Q: What surface does this 68-residue minibinder cover on its target, the small subunit of molybdopterin converting factor from Actinomycetes?

Target: MAVVTVRYWAGAKRAAGVDHEMLAADTVGRLRAVLAERPALLQLSVVASFLVDGQRAHDTTALGDGAEVDVLPPFAGG

Starting binder: SMTIEELKKLLDNLIDELGSDKSKDDVADMKEFIHQYADFYEGKGLTTQAAIKKVMRYFMVILPFLLQ

Predicted complex (target, then binder):
């Protein structure tokens, strides 16, 4: 189980109430599920985009120890 | 050479221009993301040029959302 740095930006930062935290997850999908366990982050966990080390990621993307994960609002108001 | 503040202004103008059909809230979120990210990397002790490259890479990540 990897320990990763999760950083929140823009609307995601407002929802999370912090700018970063350390979480244990071995894939992006597991990270999404960890966020969903907190009621304040449930909606964010559904709509957010995730970047892993600066690259767009999918739920199957693996996370290594020390990975940097950016959590972004969907920017999908369009 | 360009400063981080000049980069922020340049990207604000680009987001306004490219996002003229987006809601004010979406445009504000995109600008907020870019500004927060620029401030974060400026604070990491990178050279100005290295920080600019980092910010530009992340601007390219949001560009598809802006253009959709």
């Amino acid at each position: 189980m990897a320990v990763v740095t999760v950083r929140y930006w823009a609307g995601a930062k407002r929802a999370a109430g912090v700018d970063h935290e350390m979480l244990a997850a071995d894939t992006v999908g597991r990270l999404r599920a960890v966020l969903a366990e907190r009621p304040a982050l449930l909606q964010l966990s559904v709509v957010a985009s995730f970047l892993v080390d600066g690259q767009r990621a999918h739920d199957t993307t693996a996370l290594g120890d020390g990975a940097e994960v950016d959590v972004l609002p969907p920017f999908a108001g369009g | 050479s360009m400063t981080i503040e000049e980069l922020k202004k340049l990207l604000d103008n680009l987001i306004d221009e490219l996002g003229s059909d987006k809601s004010k809230d979406d445009v504000a979120d995109m600008k907020e993301f870019i500004h927060q990210y620029a401030d974060f990397y400026e604070g990491k002790g990178l050279t100005t040029q290295a920080a600019i490259k980092k910010v530009m890479r992340y601007f390219m990540v949001i560009l598809p959302f802006l253009l959709q």

A: It covers a hydrophobic patch formed by target W9, L51, L72 and F75, edged by R7, R14 and R56. Binder helix 2 supplies contacts from positions 26 to 40, and helix 3 from 58 to 65. All structures and outcomes here are computed, with no experimental confirmation. Each design modifies, and is compared with, the best so far, called the template.

Q: Binder F65 rests against target R56 and F75. What would you anticipate from F65I?

A: Essentially no change in predicted binding, so the template stays. Isoleucine touches only F75, suggesting the ring is dispensable.

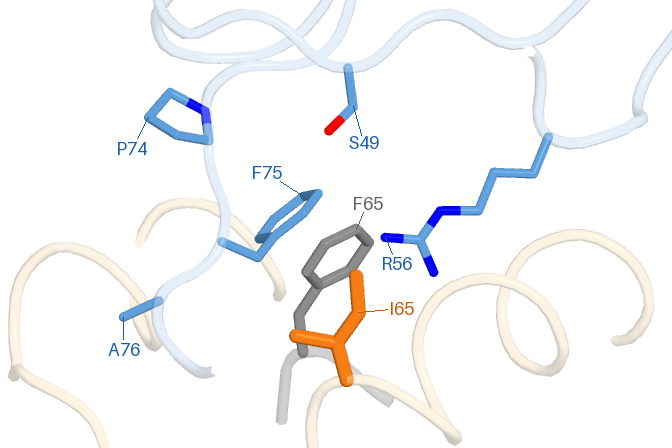
F65I near target R56 and F75, with the old side chain gray, the new orange and target residues blue. Each close-up shows one of several predicted models, with close polar atoms joined by dashes; some don't hold up in repeat predictions, and the text doesn't count them.

Q: Binder Y58 lies against target L51 and G54. Would Y58R/F65T, which also removes that F65 ring, mature affinity?

A: Yes, predicted affinity improves, and this becomes the template. The binder shifts, R58 hydrogen-bonds to the backbone of target A76, and T65 touches F75. The new bond may help, but neither substitution is isolated.

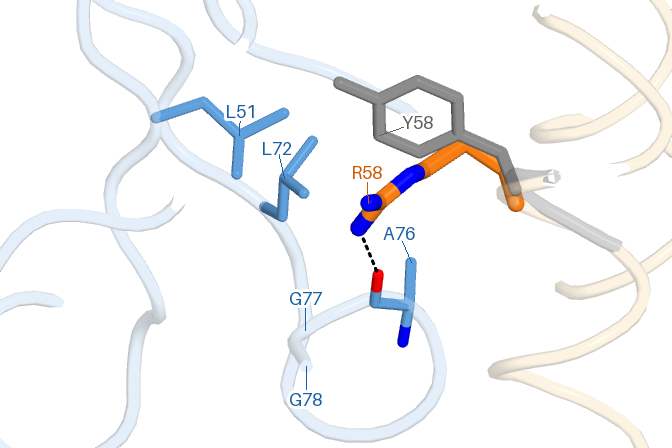
Y58R near target L51 and A76, with the old binder laid onto the new pose.

Q: Binder E32 touches target A10 and salt-bridges R14, while binder Y37 meets target W9. Does E32D/Y37W improve, impair or maintain binding?

A: It likely impairs it greatly, as no reliable binding mode is predicted. Aspartate may fall short of R14, or tryptophan may crowd W9.

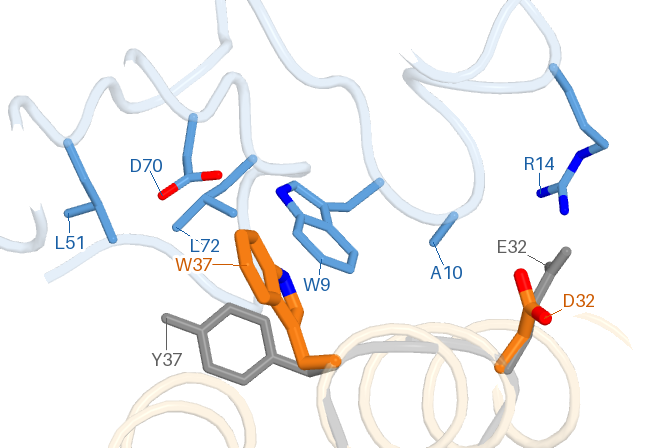
E32D/Y37W laid onto the earlier pose, near target W9 and R14.

Q: Binder D29 meets target R14 and F75; binder Q36 meets W9 and the A10 backbone. Is D29E/Q36E predicted to bind better?

A: No, comparably, so it is not kept. E29 adds a hydrogen bond to the backbone of target G11, and E36 a salt bridge to K13. Lost contacts with target A76 may offset these gains.

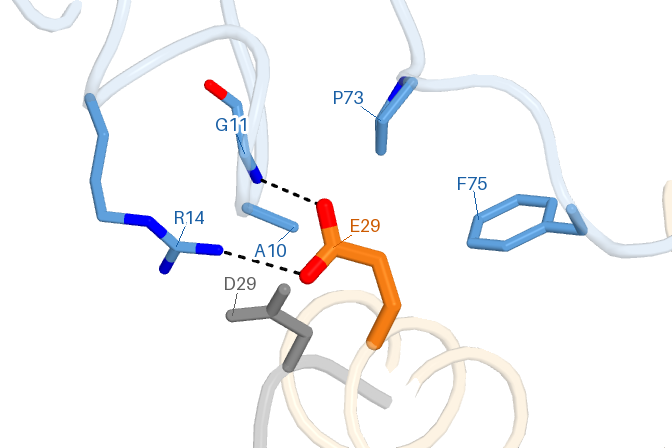
D29E near target G11, R14 and F75.

Q: True or false: D29W, replacing an aspartate paired with target R14, weakens binding.

A: True, predicted binding is far weaker. Tryptophan spreads over target W9, A10, L72 and F75, but the binder shifts and its E32 also loses R14. Added hydrophobic contact apparently cannot replace those salt bridges.

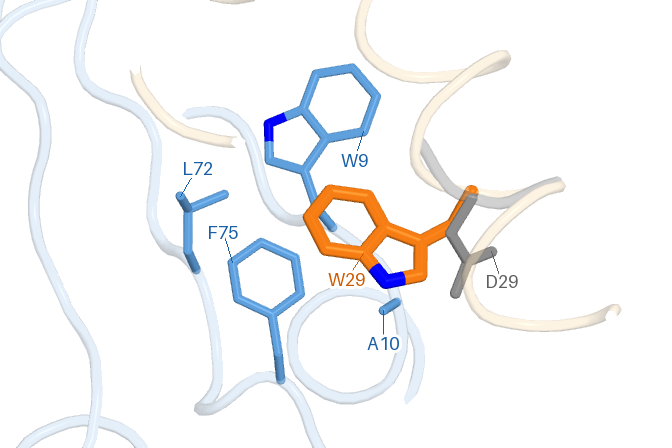
D29W near target W9 and F75, with the old binder laid onto the new pose.

Q: Binder M30 touches target F75, and binder M56 has no lasting partner. How would you characterise M30F/M56N?

A: Unfavourable: modelled binding suffers. F30 still meets F75, but binder R58 loses its backbone bond. The ring may displace the binder, or asparagine may destabilise helix 3.

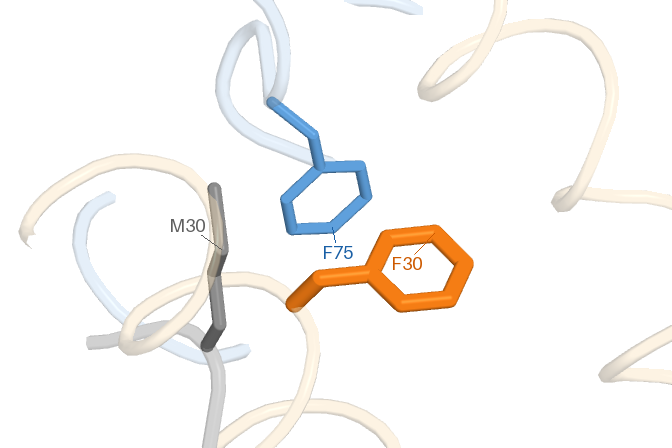
M30F beside target F75.

Q: Binder Q36 and R58 hydrogen-bond to the target backbone at A10 and A76, respectively. What would you expect from Q36L/R58Y?

A: A steep predicted decline, with no dependable placement. Leucine's side chain cannot hydrogen-bond and tyrosine lacks arginine's charge; either loss could matter.

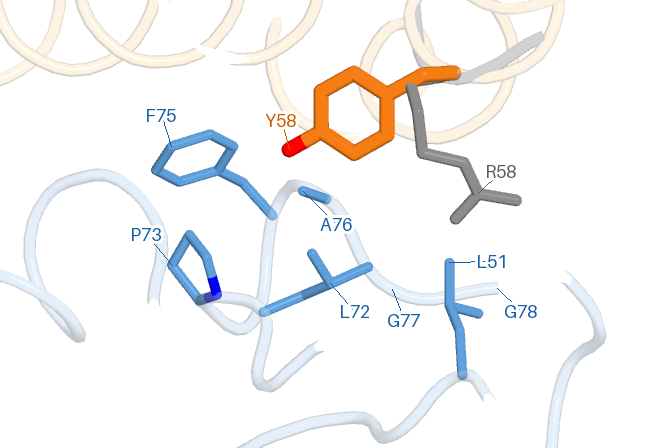
R58Y laid onto the earlier pose, near target L51 and A76.

Q: Binder F33 sits among target W9, A10, L72, F75 and A76. Is F33W affinity-maturing?

A: No, it erodes predicted affinity. W33 retains W9, L72 and F75, but the binder moves and its R58 releases A76. The larger ring probably fits poorly.

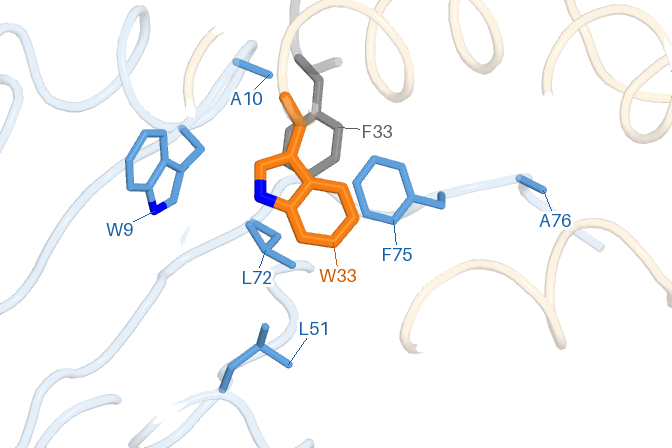
F33W among target W9, L72 and F75.

Q: E32T/R58W replaces the binder's partners for target R14 and the A76 backbone. What is your estimate?

A: Binding is expected to be badly impaired. T32 keeps target A10 but loses R14, while W58 trades its hydrogen bond for contact with L72 and F75. The missing polar interactions may be responsible.

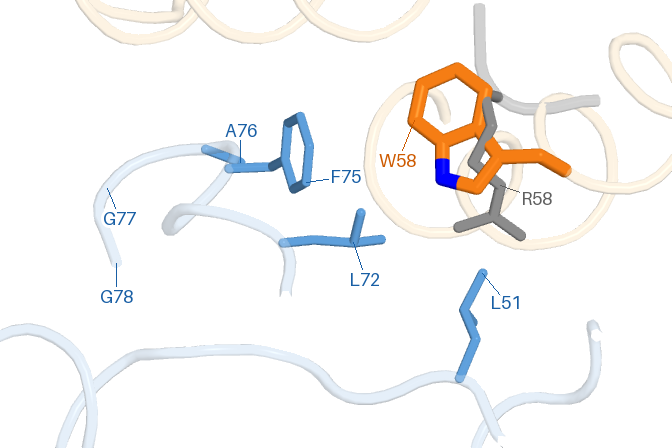
R58W near target L72, F75 and A76.

Q: Is E32N alone, at the position contacting target A10 and R14, predicted to be the better binder?

A: No, far worse, without a trustworthy docking arrangement. Asparagine is shorter and neutral, which suggests that glutamate's charge, reach or both are needed.

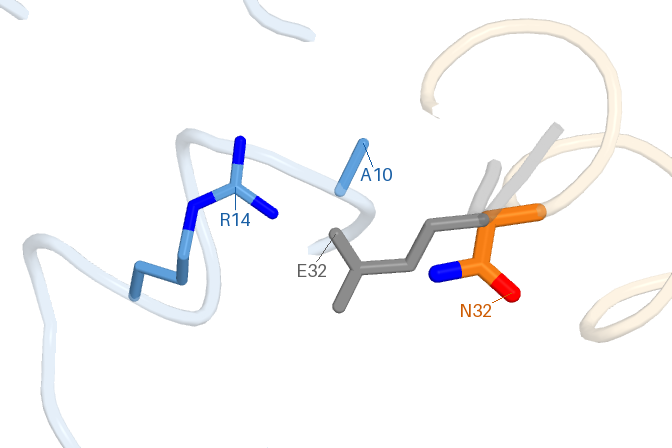
E32N near target A10 and R14.

Q: True or false: E32L/Q36Y, replacing side chains bonded to target R14 and the A10 backbone, gives a weaker binder.

A: True, much weaker in the prediction, and its position is uncertain. Leucine cannot pair with R14, which may suffice to explain this, though tyrosine's bulk could contribute.

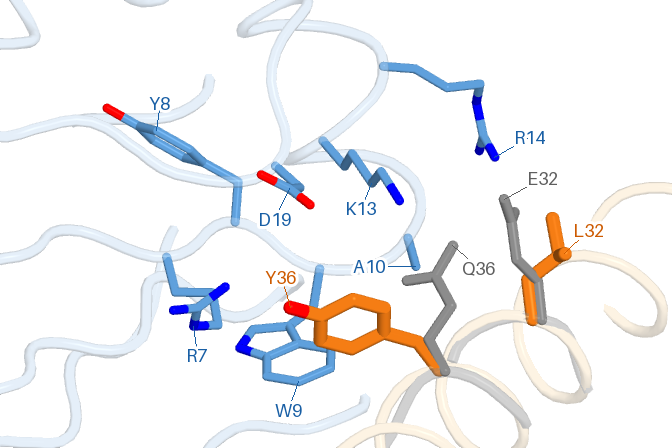
E32L/Q36Y laid onto the earlier pose, near target W9, A10 and R14.

Q: Binder Q36 and F40 both touch target W9, and F40 also meets R7. What is the effect of Q36E/F40I?

A: Strongly unfavourable, with no convincing complex predicted. Q36E is tolerated alongside D29E, so suspicion falls on losing the F40 ring, though that is not isolated.

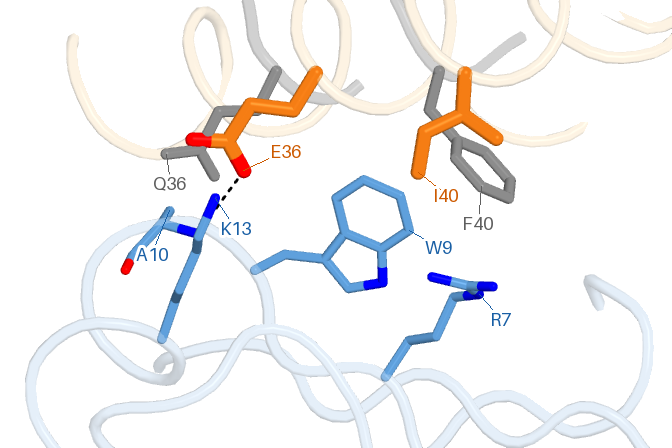
Q36E/F40I near target R7, W9 and K13.

Q: Binder D29 pairs with target R14, and both it and binder T65 touch F75. What do you anticipate from D29E/T65I?

A: A predicted improvement, making this the template. E29 keeps its partners and reaches target P73 and the G11 backbone, while I65 adds R56. Binder D26 also bonds to the backbone of target G77. Longer reach and extra hydrophobic surface may both contribute.

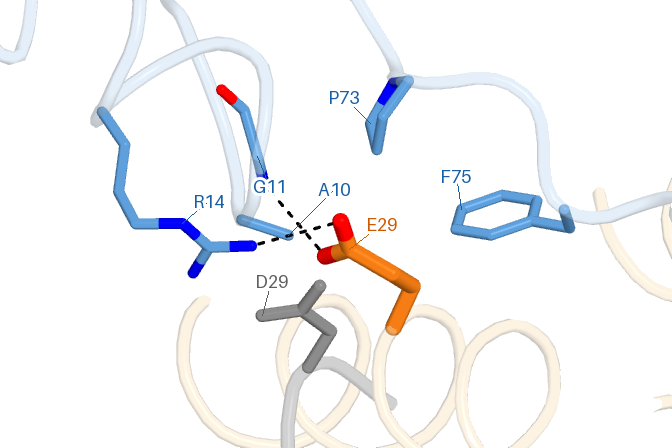
D29E near target G11, R14 and P73.

Q: On this template, would Q36E/F40I, again changing two neighbours of target W9, mature affinity?

A: No, computed affinity erodes sharply. E36 salt-bridges target K13 but loses the A10 bond, I40 keeps W9 but loses R7, and binder E32 releases R14. The new charge pairing seemingly cannot compensate.

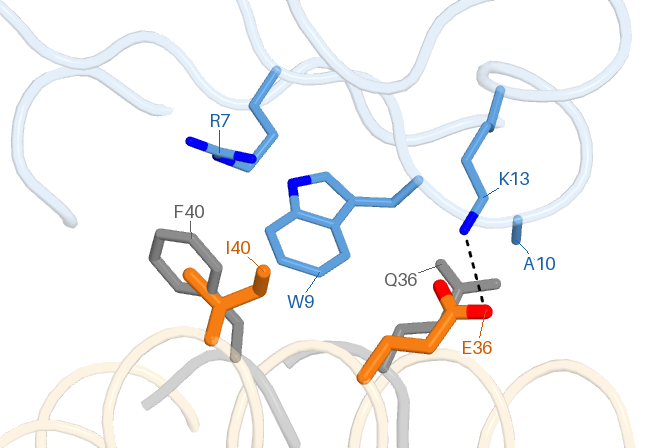
Q36E/F40I beside target R7, W9, A10 and K13.

Q: Binder I62 leans on target F75. Would you estimate that I62R improves, impairs or maintains binding?

A: It is predicted to impair it severely. Arginine leaves F75 to hydrogen-bond with the target backbone at A76 and G77, and binder D26 loses its G77 bond. This position probably needs a hydrophobic side chain.

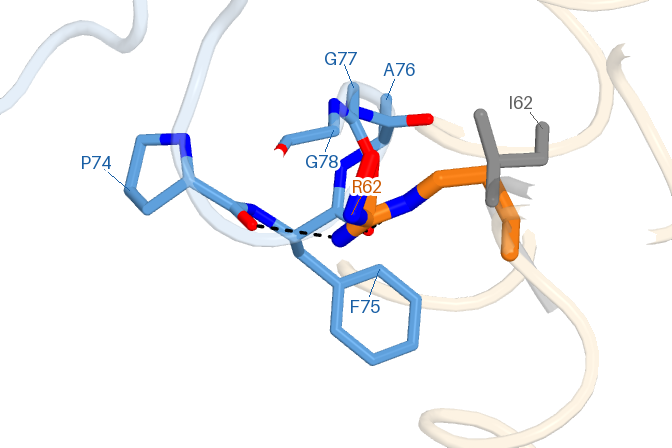
I62R near target F75, A76 and G77, with the old binder laid onto the new pose.

Q: Binder E29 bonds to target G11 and R14, and binder Y37 touches W9. Is E29W/Y37W predicted to be better?

A: No, much worse, with no well-defined binding mode. As with D29W, losing the acid beside R14 is a plausible cause, although W37 may also interfere.

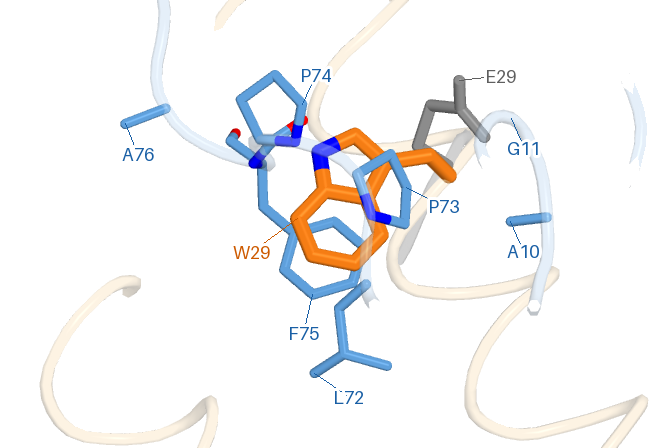
E29W laid onto the earlier pose, near target G11, P73 and F75.

Q: Binder F33 now contacts target W9, L72 and F75. True or false: F33V weakens binding.

A: False, predicted binding becomes far stronger, and this is the new template. Valine touches target W9 and P73, while binder Q36 and Y37 gain hydrogen bonds to target K13 and D70, respectively. A smaller side chain probably lets helix 2 seat better, consistent with the decline for tryptophan.

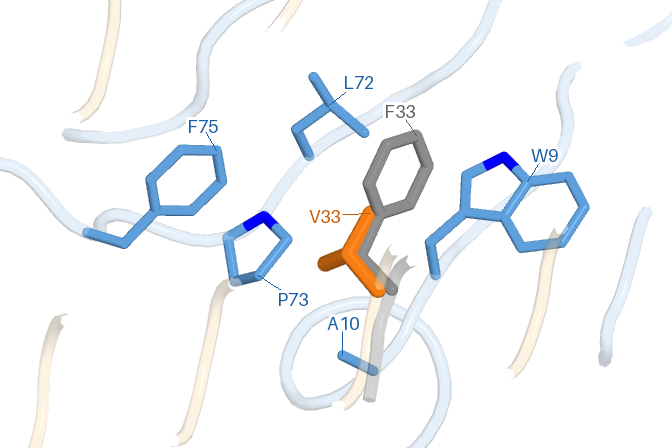
F33V among target W9, L72, P73 and F75.

Q: How would you characterise E32H/V33G, which replaces the glutamate at target R14 and the valine at W9 and P73?

A: Very unfavourable for modelled binding, and the binder cannot be placed reliably. Histidine lacks the negative charge, while glycine removes a side chain and may loosen the helix.

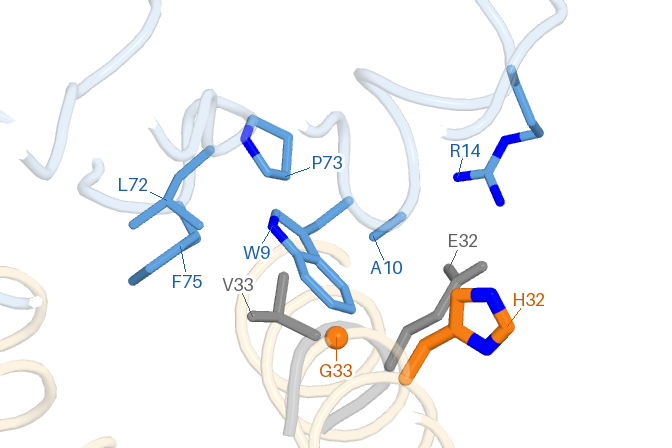
E32H/V33G laid onto the earlier pose, near target W9, R14 and P73.

Q: Binder R57 has no consistent partner, and R58 now salt-bridges target D70. What would you expect from R57K/R58H?

A: Essentially no predicted change, so the template stays. K57 only grazes target Q55, and H58 brushes L51, G54 and D70. That salt bridge appears dispensable here.

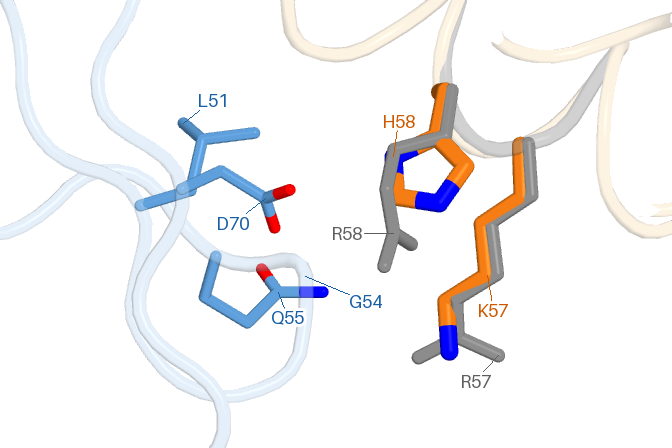
R57K/R58H near target L51, G54, Q55 and D70.

Q: Which design ranks highest overall?

A: The one carrying D29E/F33V/Y58R/F65I. It has a confidently modelled interface and is predicted to bind far better than the start.

Its sequence: SMTIEELKKLLDNLIDELGSDKSKDDVAEMKEVIHQYADFYEGKGLTTQAAIKKVMRRFMVILPILLQ

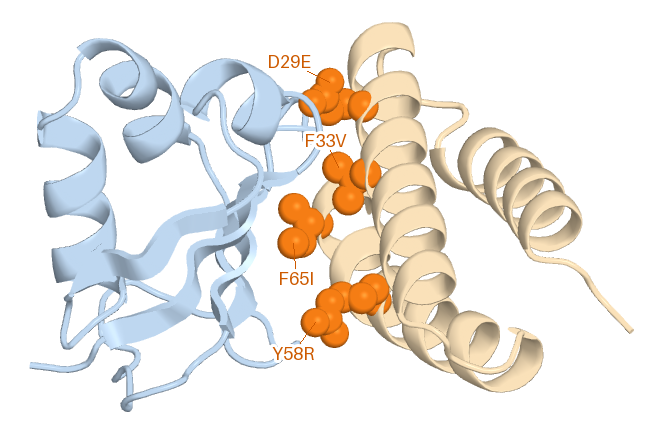
The whole final complex, target pale blue and binder pale orange, with side chains that differ from the start as orange spheres.

Q: What does this target want from a binder?

A: The predictions favor acids at binder positions 29 and 32, both glutamate in the best design, to pair with target R14. At 33 they favor compact valine over an aromatic ring. Binder Q36, Y37 and F40 surround target W9, with the first two also supplying hydrogen bonds. Hydrophobic binder M30, I62 and I65 gather around target F75, and binder D26 holds the target's G77 backbone. Position 65 tolerates some variety, and 58 accepts arginine or, alongside R57K, histidine.

The predictions argue against removing either acid, placing tryptophan at 29 or 33, or putting arginine at 62. Designs with glycine at 33, tryptophan at 37 or isoleucine at 40 also fare badly, though each of those appears only with a second substitution.